User: How does a binder grip a surface where strand backbone, charged side chains and oily groups sit close together, each needing a different kind of partner? The target is a phage head-tail adapter protein, and the binder is a nanobody.

Target: MKYDAVIYLITETDGQDDIGNYKPIKMKRKVYANPFTVGRAEFSAAAQKGLKPEYSFQVNTIDYASEEKAEYLGQEYDVYRTQQSGDKTTVYLTKRVANGRN

Starting nanobody: EVQLVESGGGLVQPGGSLRLSCAASGRISRNSIMAWFRQAPGQEREFVAGIRIGNGKLLYADSVRGRFTNSRDNSKNTLYLQMNSLRAEDTAVYYCAATPIDYVGRARNEEFYDYWGQGTLVTVSS

The two are predicted to dock like this:
């Protein structure tokens, strides 16, 4: 596998802007990843939860710290599922096309 | 399969404190969220507090921020809710809930929680 894709794993924490208003702080961390094709089984499983897979990437497990969001090619995605196999972790990304309840 | 058992509910005066516990059995992954929800009579169930297991991220409903503290022992599958400065509007049945393994849920989105405890009653009354 080649780690020739770049994604940014995103963490949000509570913070304040310059005048004290609540503002979440985003922190990005660059990781190298192998892009994978999302399989038919994943599309079926995700659809049962109202999710539409857009991308999947394999990263080294040590590089994933339970982040809920990722950026790929300038676009922000939700990490909706991960699957660990040894020292590798696959992260699954969605745009949350039906996520208006947040 | 995950099973959740709450304890620590009871009757307390306004301004008082209680500590709830939720013992979990079964597999909890680093992506899992463990959370407390509550439901007062005639009200919809609402999110109270949550913790993402793998990174310890804490989330609170605005109504309890600063009064309630969610915590978890790193070596245990036990979630705690310390409730301070209790008010009459905190009276409710409190439920422990958990998201399934492998799915990265969002704490406030009840639909990601497949596992629920039986609930424990907290009554705040003069």
């Amino acid at each position: 596998m080649k780690y020739d894709a770049v994604i940014y794993l995103i963490t949000e924490t509570d913070g304040q802007d310059d005048i004290g208003n609540y503002k979440p702080i985003k922190m990005k961390r660059k990781v190298y990843a192998n892009p994978f094709t999302v399989g038919r089984a994943e599309f079926s499983a995700a659809a049962q939860k109202g999710l539409k897979p857009e991308y999947s990437f394999q990263v080294n497990t040590i590089d994933y710290a339970s982040e809920e969001k990722a950026e790929y090619l300038g676009q922000e995605y939700d990490v909706y599922r991960t699957q660990q196999s040894g020292d590798k972790t696959t992260v699954y990304l969605t745009k949350r096309v039906a996520n208006g309840r947040n | 399969e995950v099973q959740l058992v709450e304890s620590g509910g009871g009757l307390v005066q306004p301004g008082g404190s209680l500590r709830l516990s939720c013992a979990a059995s079964g597999r909890i992954s680093r992506n899992s969220i463990m959370a407390w929800f509550r439901q007062a009579p005639g009200q919809e169930r609402e999110f109270v507090a949550g913790i993402r297991i793998g990174n310890g991220k804490l989330l609170y409903a605005d109504s309890v921020r600063g009064r309630f503290t969610n915590s978890r022992d790193n070596s245990k599958n036990t979630l705690y809710l310390q409730m301070n400065s209790l008010r009459a509007e905190d009276t409710a049945v409190y439920y422990c809930a958990a998201t399934p393994i492998d799915y990265v849920g969002r704490a406030r989105n009840e639909e990601f929680y497949d596992y629920w405890g039986q609930g424990t009653l907290v009554t705040v009354s003069s």

Reply: The starting design pairs its CDR3 backbone with the target strand at Tyr80 and Thr82, and forms salt bridges to target residues including Lys49 and Glu68. Every structure and outcome here is a computer prediction, with nothing measured. Numbering is sequential along each chain, rather than by an antibody scheme.

User: Binder Asn55, in CDR2, rests on target Ser66 and hydrogen-bonds to its backbone, while Asp102, in CDR3, pairs backbones with target Thr82. Is the variant with asparagine 55 to tryptophan and aspartate 102 to threonine a poorer binder than the start?

Reply: Yes, it is predicted to be poorer, so the start remains the running best. No reliable binding arrangement emerges, and neither change can be singled out.

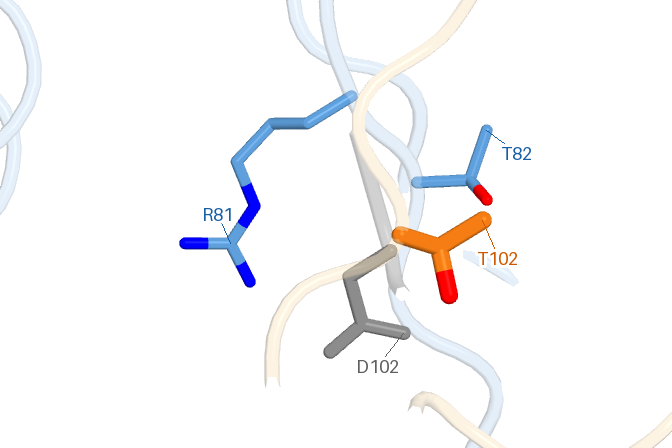
Aspartate 102 to threonine beside target Arg81 and Thr82, with the old side chain gray, the new one orange and target residues blue. Only one of the repeated predictions is pictured each time, with dashes for its possible hydrogen bonds; the text counts only contacts that most of the models share.

User: Does asparagine 55 to phenylalanine, with arginine 108 to lysine, compromise recognition? Arg108, in CDR3, has no lasting target contact.

Reply: No, predicted recognition improves, and both changes are kept. The binder shifts, setting its Phe55 against target Tyr64, while its Lys108 finds no steady partner. CDR1 gains contacts with target Gln83 and Gln84, though binder Lys57 loses its salt bridge to target Glu68. Aromatic packing plausibly helps, but the changes are not tested separately.

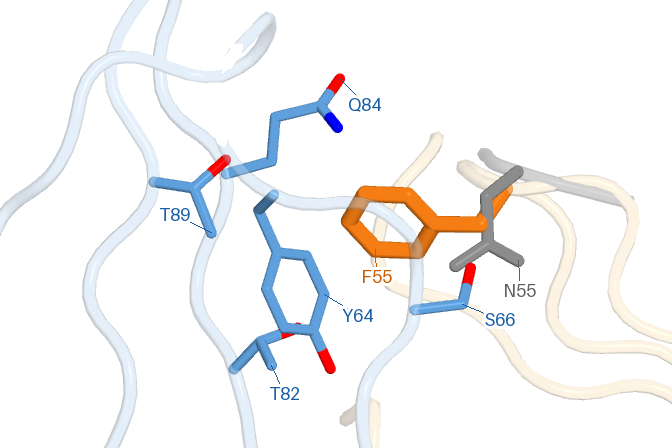
Asparagine 55 to phenylalanine near target Tyr64, Ser66 and Gln84, with the old binder laid onto the new pose.

User: Binder Gly54 in CDR2 only grazes target Gln84, and Arg106 in CDR3 now only grazes target Leu51. Do glycine 54 to valine and arginine 106 to tyrosine reduce affinity?

Reply: No, they raise the computed affinity, and both carry forward. Binder Val54 leans on target Gln84, and binder Tyr106 nestles against target Leu51, Tyr80 and Arg101. The CDR3 backbone also gains hydrogen bonds to Arg101 and Asn102 in the target's tail. Either side chain may help by covering loosely contacted surface.

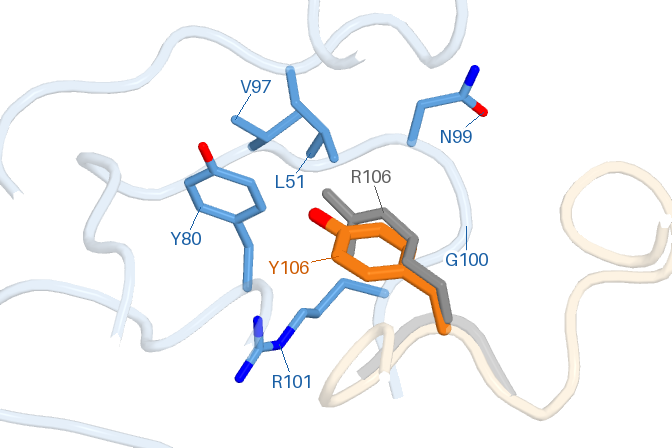
Arginine 106 to tyrosine among target Leu51, Tyr80 and Arg101.

User: Binder Tyr103, in CDR3, lies against target Lys49. With tyrosine 103 to leucine, is binding tightened or loosened?

Reply: Greatly loosened, by the look of the prediction. The leucine merely brushes target Tyr80, and the backbone bonds to the target's tail disappear. A broad ring probably covers the hydrocarbon stem of a lysine better than a shorter, branched group can.

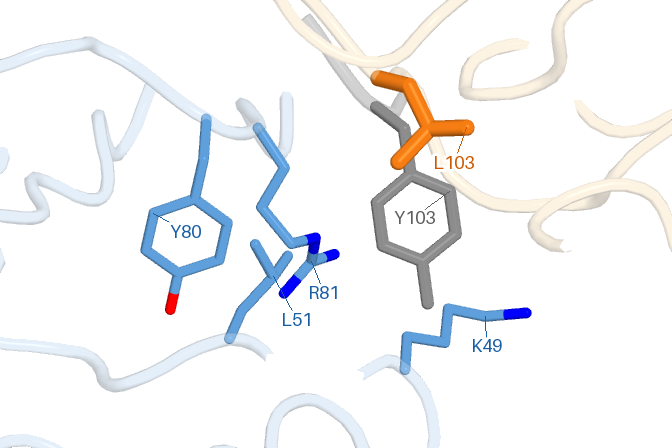
Tyrosine 103 to leucine near target Lys49, Leu51, Tyr80 and Arg81.

User: At that same contact with target Lys49, what's tyrosine 103 to threonine likely to do to binding?

Reply: It is expected to diminish it. The threonine hardly reaches target Tyr80 and Arg81. CDR2 picks up contacts with target Ser66, but CDR3 loses backbone bonds to target Tyr80 and the tail. A hydroxyl without the ring seems insufficient.

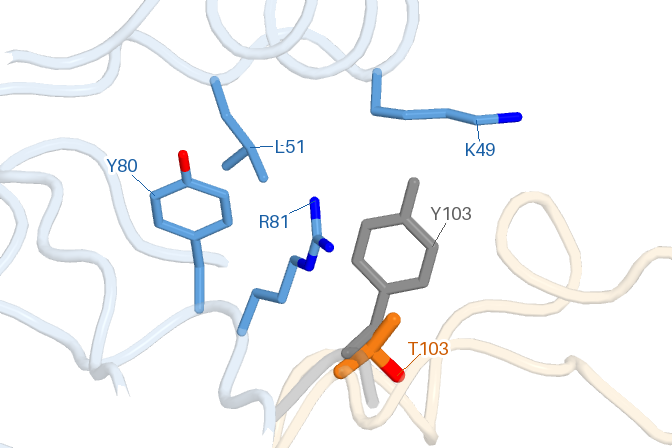
Tyrosine 103 to threonine near target Lys49, Leu51, Tyr80 and Arg81.

User: Binder Asp102 hydrogen-bonds to target Thr82 as well as pairing with its backbone, and binder Tyr106 sits against target Leu51, Tyr80 and Arg101. Where does the variant with aspartate 102 to glutamine and tyrosine 106 to aspartate land relative to the running best?

Reply: Far below it in predicted binding, with no dependable placement on the target. Putting a small, charged group where a ring covered oily surface could be costly, though the glutamine may contribute too.

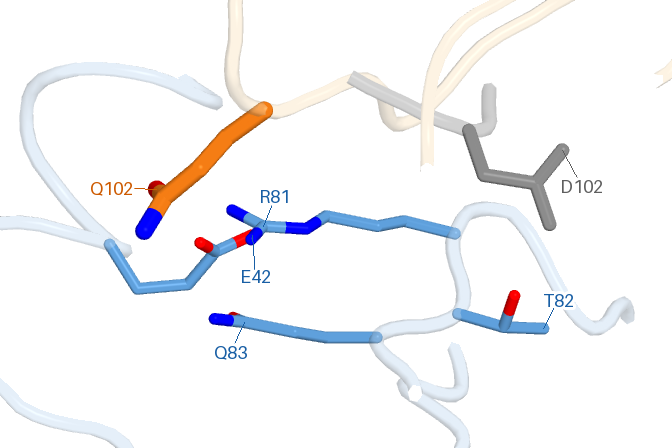
Aspartate 102 to glutamine near target Arg81, Thr82 and Gln83, with the variant laid onto the earlier design's pose.

User: Binder Tyr103 meets target Lys49, and binder Tyr106 meets the patch around target Leu51. Is the variant with tyrosine 103 to asparagine and tyrosine 106 to alanine a poorer binder than the running best?

Reply: Yes, a far poorer one in the prediction. Its position is too uncertain to read contacts from, but removing both rings presumably strips away much of CDR3's packing surface.

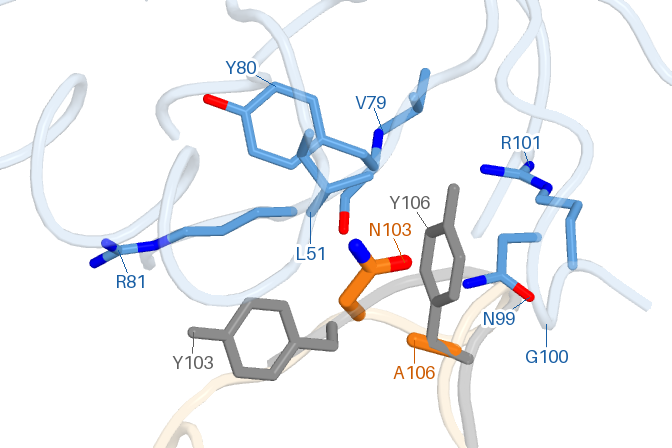
Tyrosine 103 to asparagine and tyrosine 106 to alanine near target Leu51, Tyr80 and Arg81, with the variant laid onto the earlier design's pose.

User: Binder Phe55 rests on target Tyr64, and binder Tyr103 on target Lys49. Do phenylalanine 55 to isoleucine and tyrosine 103 to valine compromise recognition?

Reply: Yes, modelled recognition is severely compromised, and no trustworthy complex emerges. Both replacements are hydrophobic, which suggests that oiliness cannot substitute for a ring's shape and reach in at least one of these positions.

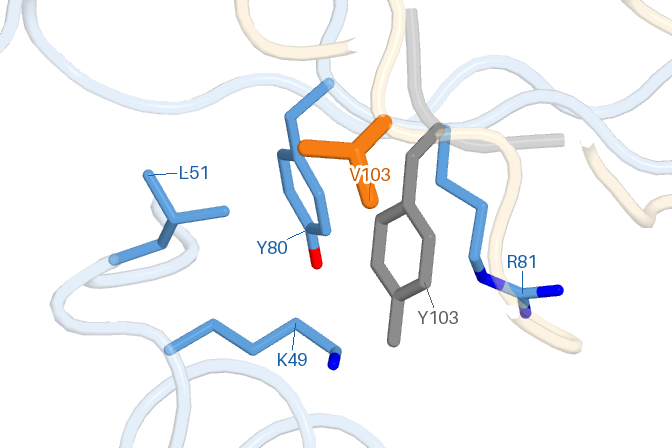
Tyrosine 103 to valine near target Lys49, Leu51, Tyr80 and Arg81.

User: Binder Asn31, in CDR1, touches target Gln83 and hydrogen-bonds to the backbone of target Gln84. Binder Tyr106 still covers target Leu51, Tyr80 and Arg101. Do asparagine 31 to serine and tyrosine 106 to methionine reduce affinity?

Reply: Yes, they sharply reduce the predicted affinity. The serine holds no steady contact, the methionine only skims target Leu51, and the backbone bonds to the target's tail are lost. Serine may be too short, or methionine too flexible to replace a flat ring, or both.

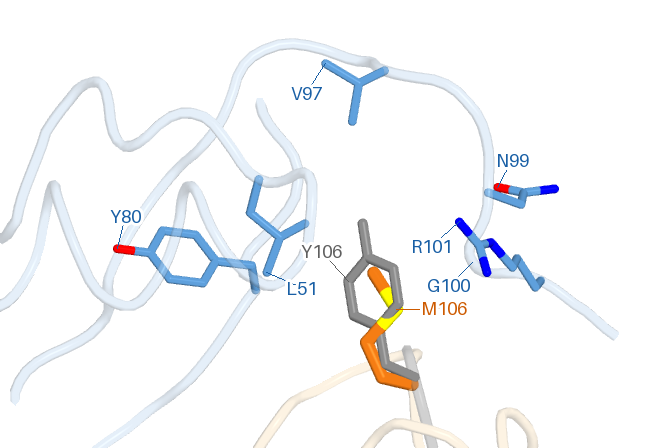
Tyrosine 106 to methionine among target Leu51, Tyr80 and Arg101.

User: Binder Val104, in CDR3, fits against target Glu68, Val79, Tyr80 and Arg81, and its backbone bonds to target Tyr80 and Arg101. With valine 104 to isoleucine, is binding tightened or loosened?

Reply: Much loosened, going by the prediction. Isoleucine keeps those backbone bonds, but trades packing on target Tyr80 for Thr82, and binder Arg52 loses a hydrogen bond to target Tyr64. The extra carbon may crowd a snug site, though these modest differences hardly explain so large a drop.

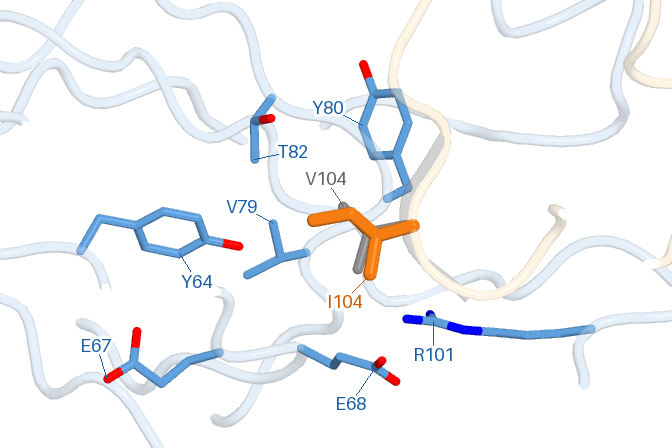
Valine 104 to isoleucine among target Glu68, Val79, Tyr80 and Thr82.

User: Binder Phe112, in CDR3, lies against target Lys49 and Leu51. What's phenylalanine 112 to aspartate likely to do to binding?

Reply: It is predicted to diminish it greatly. The aspartate forms a salt bridge with target Lys49, but the ring's packing goes, along with the backbone bonds to the target's tail. The charge pair apparently cannot repay the lost nonpolar contact.

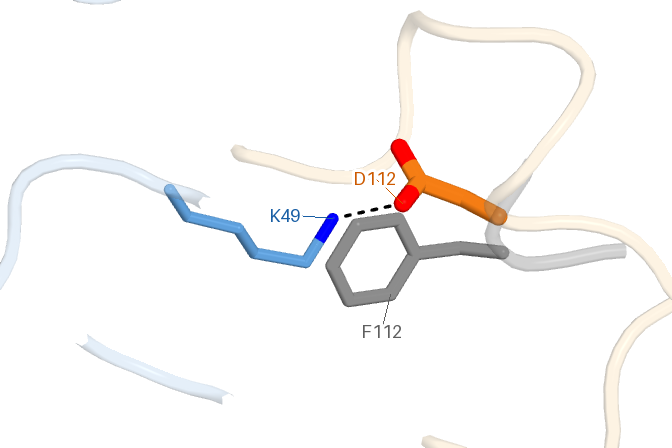
Phenylalanine 112 to aspartate beside target Lys49, with the old binder laid onto the new pose.

User: Binder Ile101, in CDR3, leans on target Arg81. Where does the isoleucine 101 to glycine variant land relative to the running best?

Reply: Above it in computed binding, so it becomes the running best. The glycine has no stable target contact, but binder Tyr103 now also reaches target Tyr80 and Arg81, and binder Asn31 settles against target Gln84. Less bulk or a freer backbone may let the loop seat its tyrosine more fully.

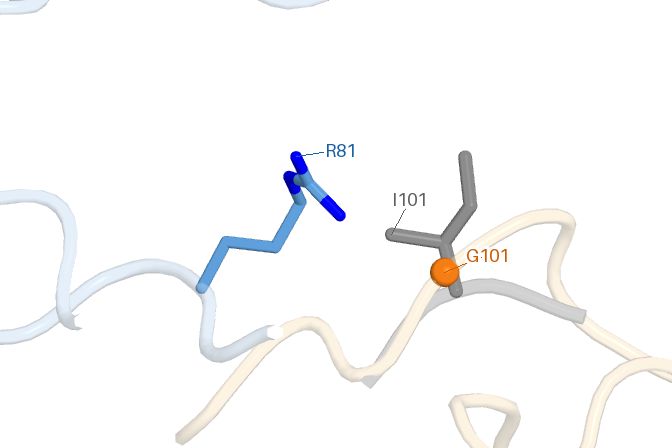
Isoleucine 101 to glycine beside target Arg81.

User: Binder Gly105 pairs backbones with target Asn102, next to binder Tyr106 on target Leu51, Tyr80 and Arg101. Is the variant with glycine 105 to alanine and tyrosine 106 to phenylalanine a poorer binder than the running best?

Reply: Yes, it is modelled as poorer. The alanine touches and pairs backbones with target Tyr80 instead. The phenylalanine keeps target Leu51 and Tyr80 but lets go of Arg101. Either the added methyl or the missing hydroxyl could be disturbing the hold on the target's tail.

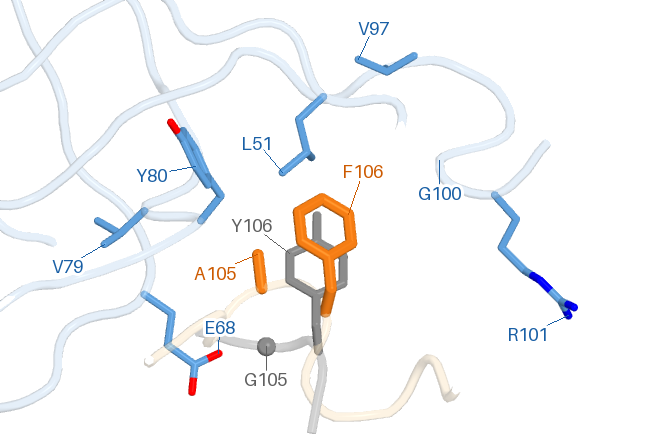
Glycine 105 to alanine and tyrosine 106 to phenylalanine near target Leu51, Tyr80 and Arg101.

User: Returning to the binder ring on target Lys49 and Leu51, does phenylalanine 112 to glutamate compromise recognition?

Reply: Yes, predicted recognition suffers badly, and the binder has no well-defined position. Together with the aspartate result, this suggests that the spot needs nonpolar packing despite the nearby positive charge.

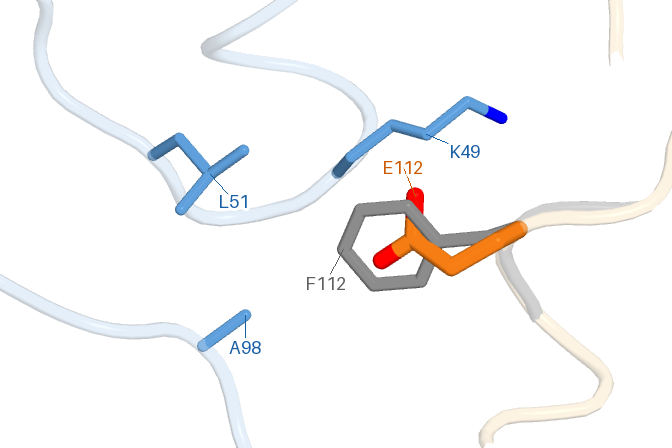
Phenylalanine 112 to glutamate near target Lys49 and Leu51, with the variant laid onto the earlier design's pose.

User: Binder Asn31 contacts target Gln83 and Gln84, bonding to the latter's backbone, while Glu111 in CDR3 just brushes target Lys49. Do asparagine 31 to serine and glutamate 111 to valine reduce affinity?

Reply: Yes, the expected affinity falls steeply. Yet the serine keeps that backbone bond and hydrogen-bonds to target Gln83, and the valine still brushes target Lys49. Lost asparagine packing or lost charge attraction might matter, but the contacts leave the size of the fall unexplained.

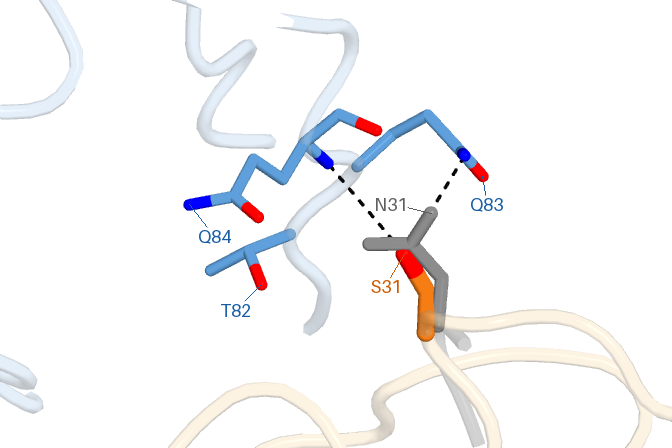
Asparagine 31 to serine beside target Thr82, Gln83 and Gln84.

User: Binder Phe55 sits on target Tyr64, and Asn109 in CDR3 lightly touches target Asn99 and Gly100. With phenylalanine 55 to tryptophan and asparagine 109 to glutamine, is binding tightened or loosened?

Reply: Seemingly neither in the prediction, so the running best stands. The tryptophan spreads across target Thr61, Tyr64, Gln84 and Thr89 and hydrogen-bonds to target Thr82. The glutamine has no steady partner, and binder Gly105 and Tyr106 lose their contacts with the target's tail. Gains and losses may cancel.

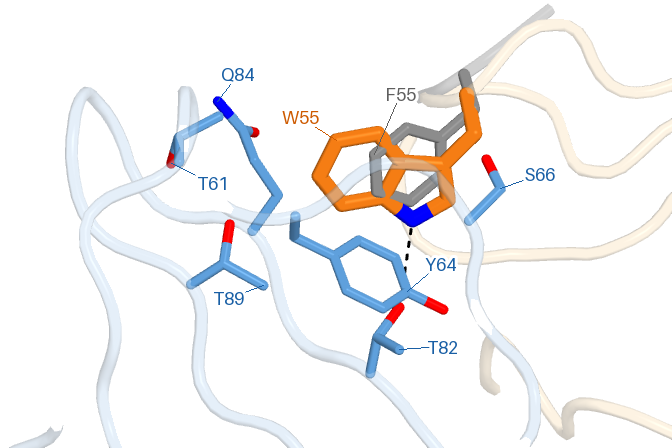
Phenylalanine 55 to tryptophan among target Thr61, Tyr64, Thr82, Gln84 and Thr89.

User: Which design is best overall?

Reply: The one combining glycine 54 to valine, asparagine 55 to phenylalanine, isoleucine 101 to glycine, arginine 106 to tyrosine and arginine 108 to lysine. Its predicted binding is far better than the start's, and its interface is confidently modelled.

Final nanobody: EVQLVESGGGLVQPGGSLRLSCAASGRISRNSIMAWFRQAPGQEREFVAGIRIVFGKLLYADSVRGRFTNSRDNSKNTLYLQMNSLRAEDTAVYYCAATPGDYVGYAKNEEFYDYWGQGTLVTVSS

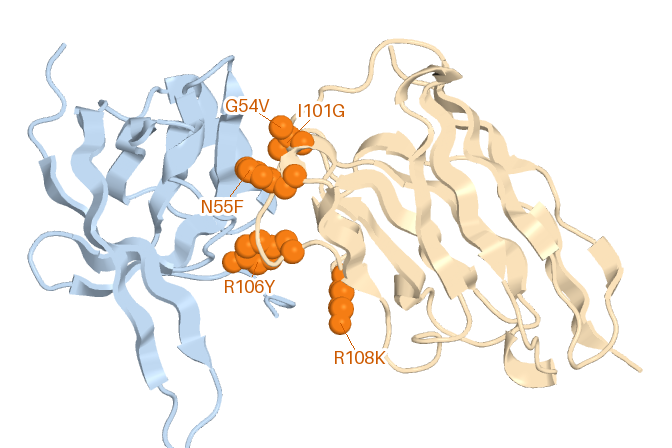
The whole final complex, with the target pale blue, the binder pale orange and side chains that differ from the start as orange spheres.

User: What does this target want from a binder?

Reply: The predictions favor a CDR3 whose backbone bonds to both the target's strand and its tail. Binder Asp102 and Val104 pair with target Thr82 and Tyr80, while binder Val104 and Gly105 hold target Arg101 and Asn102. Compact residues suit this stretch of the binder: glycine at 101, valine at 104 and possibly glycine at 105.

Around it they favor aromatic rings, with binder Tyr103, Tyr106 and Phe112 together covering target Lys49, Leu51, Tyr80, Arg81 and Arg101. An aromatic at binder position 55 meets target Tyr64, and binder Asn31 and Val54 meet target Gln84, although support for these positions and for 106 comes from paired changes. Binder Lys57 and Asp114 add salt bridges to target Glu68 and Lys49.

On the binder, the predictions argue against smaller nonaromatic residues at 103, isoleucine's extra bulk at 104, and giving up the ring at 112 for an acid, even when that acid makes a salt bridge.